The starting design is a nanobody whose CDR2 and CDR3 loops rest against a largely helical patch of the bacteriophage Gp15 protein from Lachnospiraceae. Every structure and binding outcome described here is computed rather than measured.

The target sequence is: MNANIILNRLPDRVEIGGKEYQIRSDFRTSILFEAMIRSTLNDKEKLIQMLHMYYPVIPQETGEAIKKAVWFYNCGREPQKEQCEKNHTKQEFKRHKTSYSFEQDAPYIYADFLREYKINLRRIESEELHWWEFNALFDSLSENSKIKKIMYWRTCDTAGMSRKEVQRINELRKYYKLEDELSCSAKISLAQRNQRMKDYVQKRFQEVNRRVET

The starting nanobody is: QVQLVESGGGVVQTGDSLMLSCTVSGHTFSVYVAGWFRQTPRKQREFVAAIWSSDGSTIYGNSVKGRFTVSRDNAKNMVYLRMNSLKPEDTAVYFCAVALETYGIVLWPQLYDYWGQGTQVTVSS

Here is the predicted structure of the unmutated complex.
Amino acid sequence: MNANIILNRLPDRVEIGGKEYQIRSDFRTSILFEAMIRSTLNDKEKLIQMLHMYYPVIPQETGEAIKKAVWFYNCGREPQKEQCEKNHTKQEFKRHKTSYSFEQDAPYIYADFLREYKINLRRIESEELHWWEFNALFDSLSENSKIKKIMYWRTCDTAGMSRKEVQRINELRKYYKLEDELSCSAKISLAQRNQRMKDYVQKRFQEVNRRVET
Amino acid sequence: QVQLVESGGGVVQTGDSLMLSCTVSGHTFSVYVAGWFRQTPRKQREFVAAIWSSDGSTIYGNSVKGRFTVSRDNAKNMVYLRMNSLKPEDTAVYFCAVALETYGIVLWPQLYDYWGQGTQVTVSS
């Protein structure tokens, strides 16, 4: 269920099997979760880590706990019915440029939050910035933000630009090159890239969860 | 403050078993996770295994899964790594580490608060 971030209290608990369980809502947990799912651990070990990352007390119904953790990571959004992955092959993913990465672009994101919101991401006390708040603020960074400029340089269409402009863009692309091959087209918005990463996570762990349940 | 001492390393043959021990002293009530890492001279520290205090869950690095077992004895404040079917590739300095608080992640060395000095394991072919 999608929450109204203005009107509703942001979730720090989920209901599983008629009981309430605390879920770690600090934005850092979800940033680290993204890094963990890209690790070399196998899927079973990643699942065990996910449960320990999100639940101080792990529910006995682990299948539902996985679903609620994925729901929380997706900021309460329902699973995407549309299939951007349906029309993409592995080869097409490798041709598309990514627009940003929380790991690689961390210094720019840190500076943008400080400049635009007066939020120092390095000095936030535990539980003072909810993952859904962080995600909304990140998606809403202005066009003048460093990360938004970097995304423009990585993704802009150079057709019609002068040779000098194209040369500058190519230099910037080389300097800010991303290494993340899982991202979709370089022309997608920040919000769309976030959603595609979230859909990937949801699909991956839903498939693993079905195998564990059997 | 927590102090860690590893023991049980040595020279063994391919196919042998060995058990490493880690004595954990000090404020052991605060330990959330105990982990084992290993390092060779030209590589960064590799995750081997970890065990959570909360429920005794364990996870293993891909290279050791099925051969190694991590366990603990809370009464003795000991953490163990039983290594079976040892291979020359397992030759390394093995480190015990504990974390008082992590975001539930055991994989990365920088999230562990206290480390032992390491014990050498050498597997001859």
């Amino acid at each position: 269920m999608n929450a109204n971030i203005i009107l509703n209290r942001l979730p720090d608990r989920v209901e599983i099997g008629g009981k309430e369980y605390q879920i770690r809502s600090d934005f850092r947990t979800s940033i680290l979760f993204e890094a963990m799912i890209r690790s070399t651990l196998n899927d079973k070990e990643k699942l065990i880590q996910m449960l320990h990352m999100y639940y101080p007390v792990i529910p006995q119904e682990t299948g539902e706990a996985i679903k609620k953790a994925v729901w929380f990571y997706n900021c309460g959004r329902e699973p995407q019915k549309e299939q951007c992955e349906k029309n993409h092959t592995k080869q097409e993913f490798k041709r598309h440029k990514t627009s940003y990465s929380f790991e690689q672009d961390a210094p720019y994101i840190y500076a943008d939050f400080l400049r635009e919101y007066k939020i120092n991401l390095r000095r936030i006390e535990s539980e003072e910035l909810h993952w859904w708040e962080f995600n909304a603020l990140f998606d809403s960074l202005s066009e003048n933000s460093k990360i938004k400029k970097i995304m423009y340089w990585r993704t802009c269409d150079t057709a019609g630009m002068s040779r000098k402009e194209v040369q500058r863009i190519n230099e910037l692309r080389k300097y800010y090159k991303l290494e993340d091959e899982l991202s979709c087209s370089a022309k997608i918005s920040l919000a769309q890239r976030n959603q595609r990463m979230k859909d990937y996570v949801q699909k991956r762990f839903q498939e693993v969860n079905r195998r564990v349940e059997t | 403050q927590v102090q860690l001492v590893e023991s049980g390393g040595g020279v063994v043959q391919t196919g042998d078993s060995l058990m490493l021990s880690c004595t954990v002293s000090g404020h052991t009530f605060s330990v959330y996770v105990a982990g084992w890492f290993r390092q060779t001279p030209r590589k960064q520290r590799e995750f081997v295994a970890a065990i959570w205090s909360s429920d005794g869950s364990t996870i293993y690095g891909n290279s050791v899964k099925g051969r190694f077992t991590v366990s603990r004895d809370n009464a003795k404040n000991m953490v163990y790594l039983r290594m079976n079917s040892l291979k020359p590739e397992d030759t390394a300095v093995y480190f015990c580490a504990v974390a008082l608080e992590t975001y539930g992640i055991v994989l990365w060395p920088q999230l562990y608060d206290y480390w032992g000095q390491g014990t050498q394991v050498t597997v001859s072919s």

Residues are numbered sequentially along each chain, not by an antibody scheme. In CDR2, W52 lies against target I48, Q49 and H52, with I59 nearby. CDR3 reaches target L32, A35 and L41, and framework K65 forms a salt bridge with target E45.

The first candidate combines W52L, replacing that central tryptophan, with D55Y, replacing an aspartate hydrogen-bonded to target H52. The pair is predicted to impair binding severely. No reliable pose emerges, perhaps because leucine covers less of the helix than tryptophan while a polar anchor also changes.

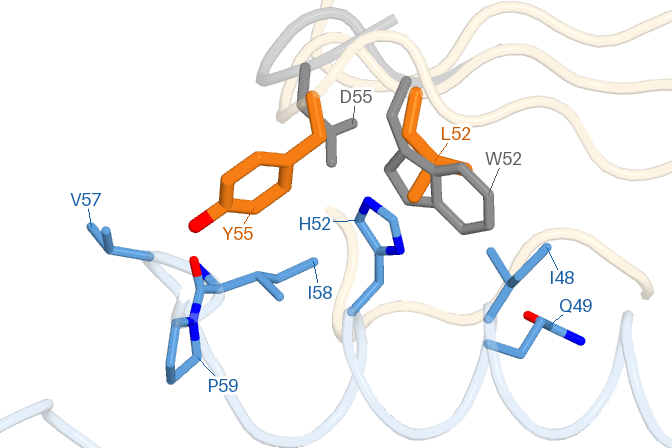
W52L and D55Y are overlaid on the earlier pose near target I48, Q49 and H52, with old side chains gray, new ones orange and target residues blue. In every panel, a dashed line is a polar contact in that particular model; the text follows the consensus of the predictions, so the two can differ.

W52H alters the same tryptophan, now alongside S57L at a CDR2 serine that grazes target I48 and H52. These edits are also predicted to impair binding greatly. The nanobody's placement becomes uncertain, and a smaller, more polar ring may be a poor partner for target I48.

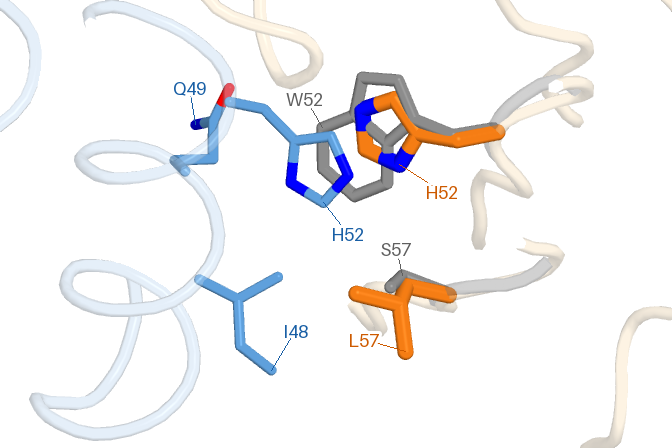
W52H and S57L are superimposed on the earlier pose beside target I48, Q49 and H52.

D55E lengthens the side chain bonded to target H52, while I59L reshapes one resting on target E45, I48 and Q49. Together they are predicted to impair binding. E55 meets target I58 instead of making the hydrogen bond, and L59 trades target Q49 for L41, suggesting that reach and branching matter even when chemistry is conserved.

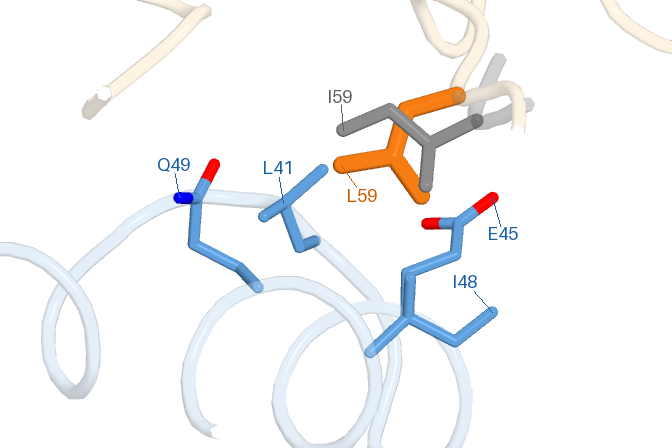
I59L is shown among target L41, E45, I48 and Q49.

The next candidate pairs S54T, at the fringe of target H52, with Y103D, at a CDR3 tyrosine lying against target R28 and L32. It is predicted to improve binding and becomes the running best. The pose shifts: D103 touches target R24 and M53 and hydrogen-bonds to T29, while binder I59 leaves target Q49. T54 remains peripheral, so a small acid near the target arginine is the likelier explanation, although neither edit is tested alone.

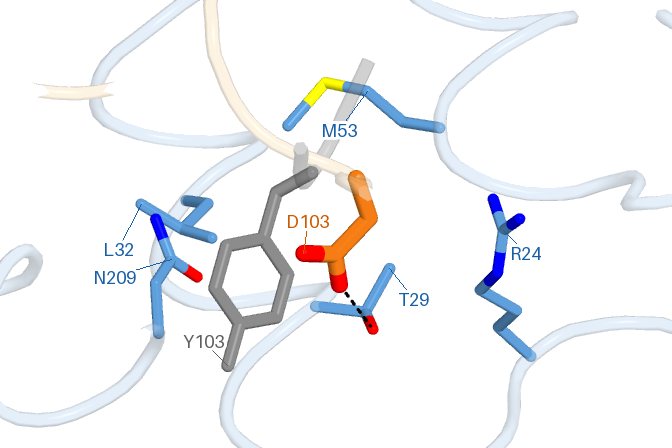
Y103D appears near target R24, T29, L32 and M53, with the old binder overlaid on the new pose.

Y32N replaces a CDR1 tyrosine bonded to the backbone of target H52, W52N removes the large ring over target I48, and D103I replaces the partner of target T29. The combination is predicted to impair binding sharply. Without a dependable pose, the simultaneous loss of packing and polar contacts is only a plausible cause.

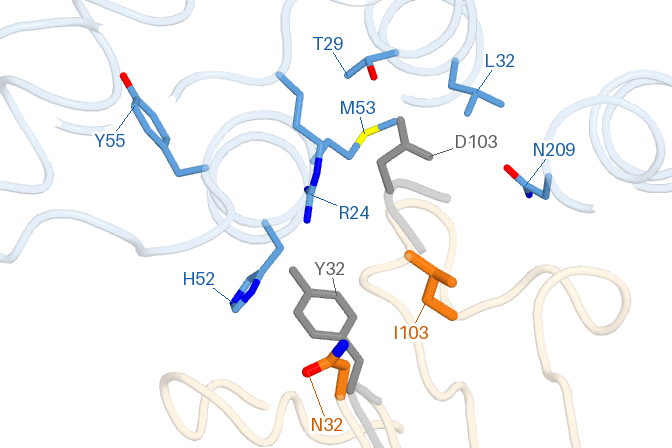
D103I and Y32N are placed on the earlier pose near target R24, T29 and H52.

W52Y changes the ring over target I48, Q49 and H52, and W108F changes a CDR3 residue that now lacks a stable target contact. This candidate is predicted to impair binding. In a shifted pose, Y52 retains only target H52, F108 reaches target N194, and D103 loses target M53. The new peripheral contact may not repay the thinner central packing.

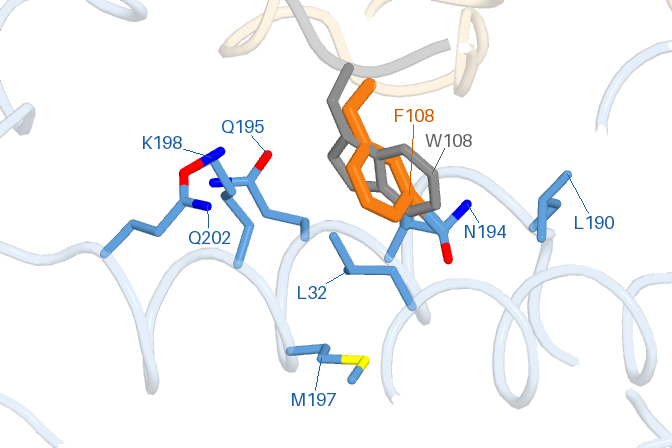
W108F is shown with target L32, N194 and M197.

The same tryptophans change in W52F and W108R, joined by Q110N at another CDR3 position with no persistent contact. The edits are predicted to improve binding, and all enter the running best. The nanobody shifts, and R108 forms a salt bridge with target E103. F52 touches only target H52, I59 and V106 gain packing against target Q49, and D103 leaves target R24 and M53. Since phenylalanine loses the same contacts as tyrosine, the new charge pair is an attractive explanation, though not an isolated one.

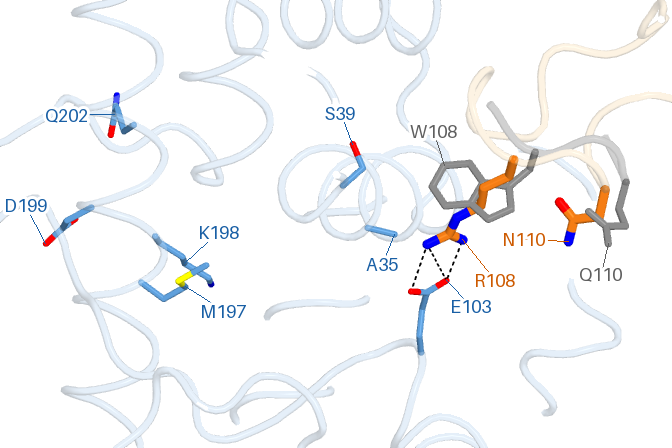
W108R and Q110N are shown with target A35, S39 and E103.

T58N alters a CDR2 residue that skims target E45 and I48, while V106S alters a CDR3 valine holding target Q49 through both packing and a backbone hydrogen bond. The prediction is greatly impaired binding, with no settled pose. Serine could still make the backbone bond, but valine's branched side chain may be what positions it.

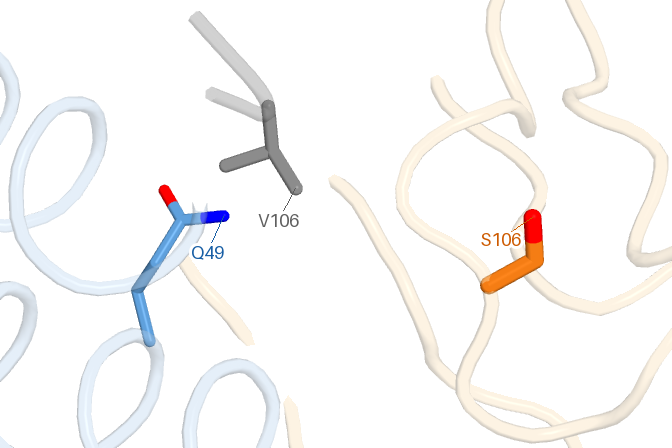
V106S is overlaid on the earlier pose beside target Q49.

Next, F52R replaces the ring against target H52, T102S trims a CDR3 residue just brushing target R24, and R108D reverses the charge paired with target E103. This set is predicted to impair binding heavily. No trustworthy arrangement is found, although repulsion between acids and a charge introduced at a packing position are both reasonable suspects.

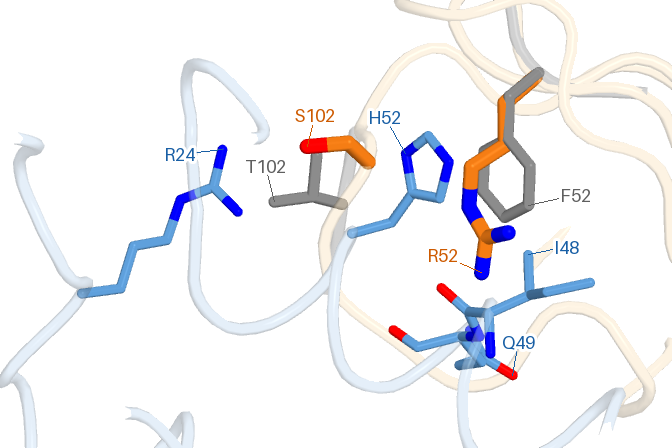
F52R and T102S are set on the earlier pose near target R24, I48 and H52.

Y32S removes the tyrosine bonded to the target H52 backbone, T102D puts an acid at the edge of target R24, and V106Q replaces the valine on target Q49. Binding is predicted to be severely impaired. The pose is unresolved, but the result fits the idea that binder position 106 tolerates polar side chains poorly.

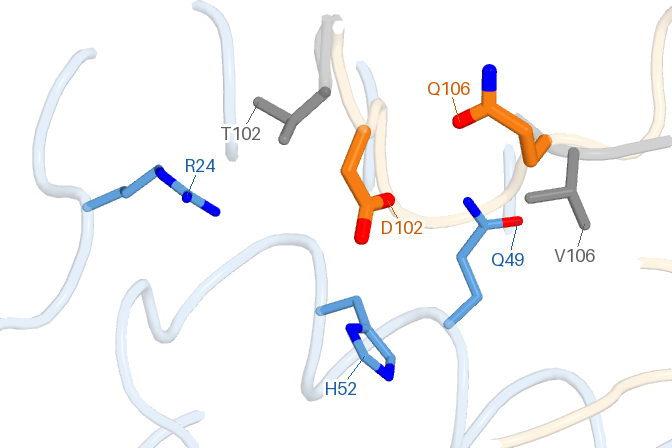
T102D and V106Q are mapped onto the earlier pose with target R24, Q49 and H52.

Y32R changes that tyrosine again, together with I105R and L107D at CDR3 residues covering target A35 and M36, and target L41, respectively. These edits are predicted to impair binding greatly and leave no credible pose. Charged groups probably pay a steep price for shedding water against such nonpolar partners.

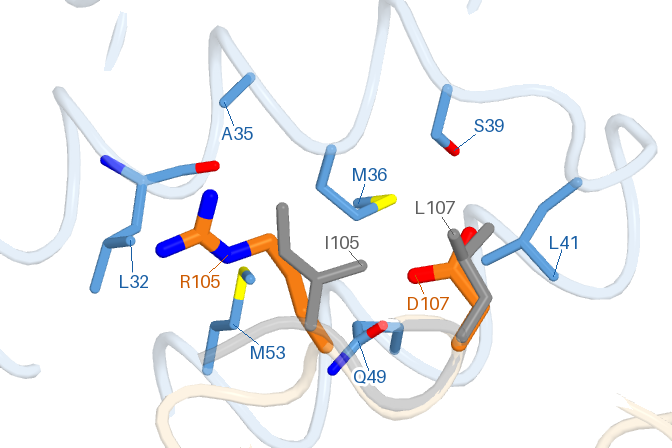
I105R and L107D are overlaid on the earlier pose near target A35, M36 and L41.

I59T shortens the side chain spanning target E45, I48 and Q49, and D103V replaces an aspartate now only grazing target L32. A large impairment of binding is predicted. T59 keeps only target E45, and V106 loses its backbone bond to target Q49. Although V103 meets target R24 and M53 and T54 bonds to target H52, the losses around Q49 appear to outweigh these gains.

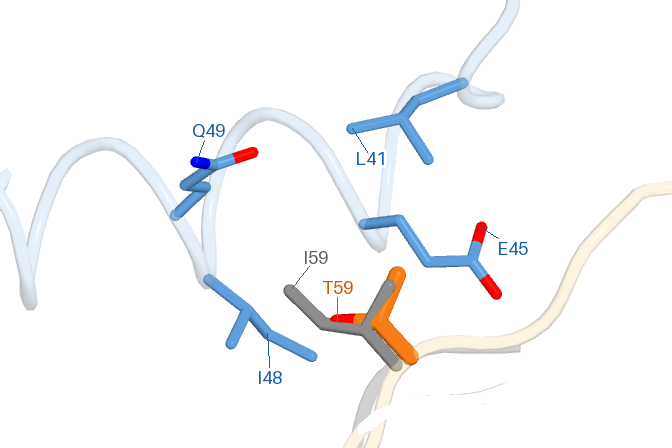
I59T is shown beside target L41, E45, I48 and Q49.

F52S removes the ring on target H52, while G104W enlarges a CDR3 glycine whose backbone bonds to target Q49. The candidate is predicted to impair binding drastically. It cannot be placed with confidence, possibly because aromatic packing disappears just as the loop must accommodate extra bulk.

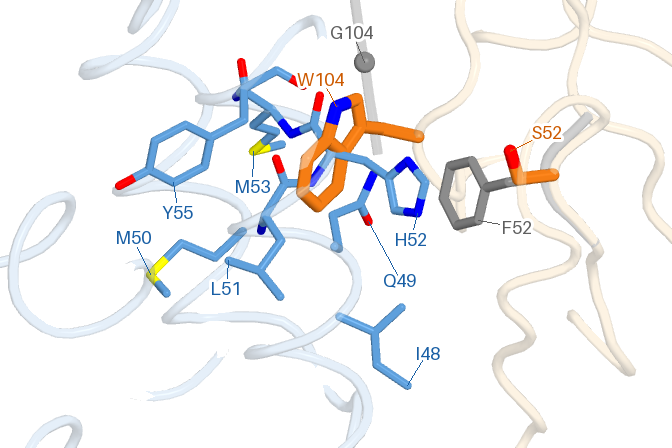
G104W and F52S are superimposed on the earlier pose near target Q49, H52 and M53.

G104D changes the same glycine, and L107W enlarges the leucine against target L41. Predicted binding is essentially unchanged, so the running best stands. In a shifted pose, W107 spreads across target M36, S39, L41, K46 and Q49, and framework F47 and N62 gain contacts with target L41 and N42. However, D104 lacks the bond to target Q49, and Y32 loses its bond to target H52. Gains and losses seem to cancel.

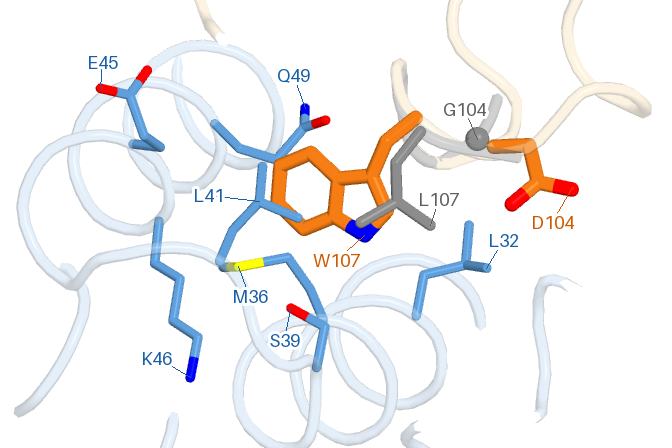
L107W and G104D appear near target M36, L41 and Q49, with the old binder overlaid on the new pose.

Y32K replaces the tyrosine bonded to the target H52 backbone, and T54S restores the original serine at the margin of that histidine. The pair is predicted to improve binding and is kept. K32 makes no lasting contact and S54 stays marginal, so their own contacts do not explain the gain. The effect may be indirect: F52 and S57 now pack against target I48 and E101 forms a salt bridge with target R24, although N62 loses its bond to the target T40 backbone.

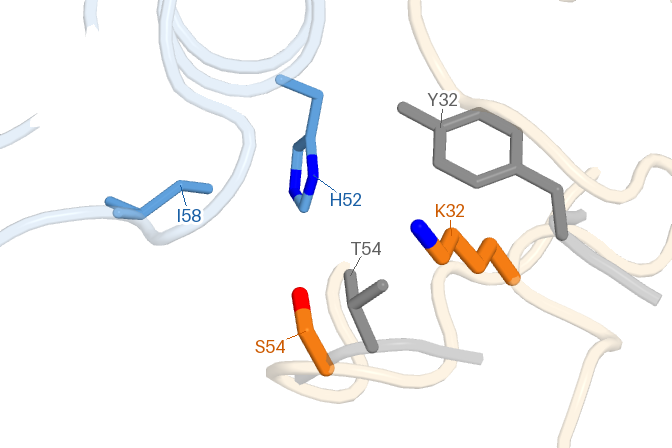
Y32K and T54S are shown with target H52 and I58.

The best design overall carries Y32K, W52F, Y103D, W108R and Q110N. Together these are predicted to improve binding greatly over the start, with a confidently modelled interface.

Its sequence is: QVQLVESGGGVVQTGDSLMLSCTVSGHTFSVKVAGWFRQTPRKQREFVAAIFSSDGSTIYGNSVKGRFTVSRDNAKNMVYLRMNSLKPEDTAVYFCAVALETDGIVLRPNLYDYWGQGTQVTVSS

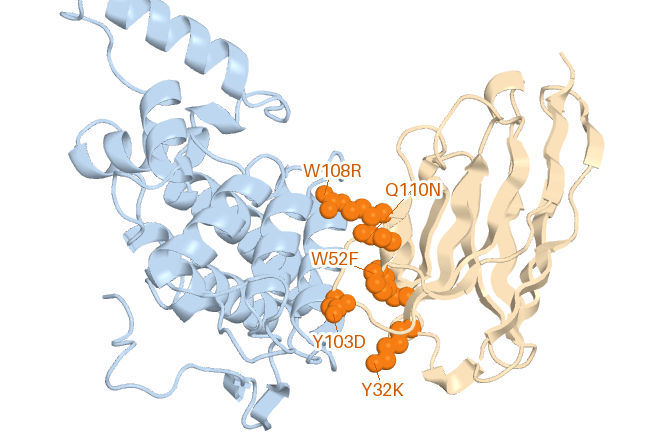
The final complex shows the target in pale blue and the binder in pale orange, with side chains that differ from the start as orange spheres.

The predictions favor a binder centred on the target helix bearing E45, I48, Q49 and H52. On the binder, this means phenylalanine or tryptophan at 52, isoleucine at 59, short hydrogen-bonding side chains at 55 and 57, and G104 and V106 presenting their backbones to target Q49. Nonpolar I105 and L107 cover target A35, M36 and L41. Complementary charges surround this core, with binder K65 facing target E45, R108 facing target E103, and E101, assisted by T102 and D103, facing target R24.

Because the edits always come in combination, individual preferences remain inferences. With that caution, the predictions argue against nonaromatic or more polar replacements at binder position 52, reshaping I59, polar or charged side chains at 105 to 107, and an acid at 108.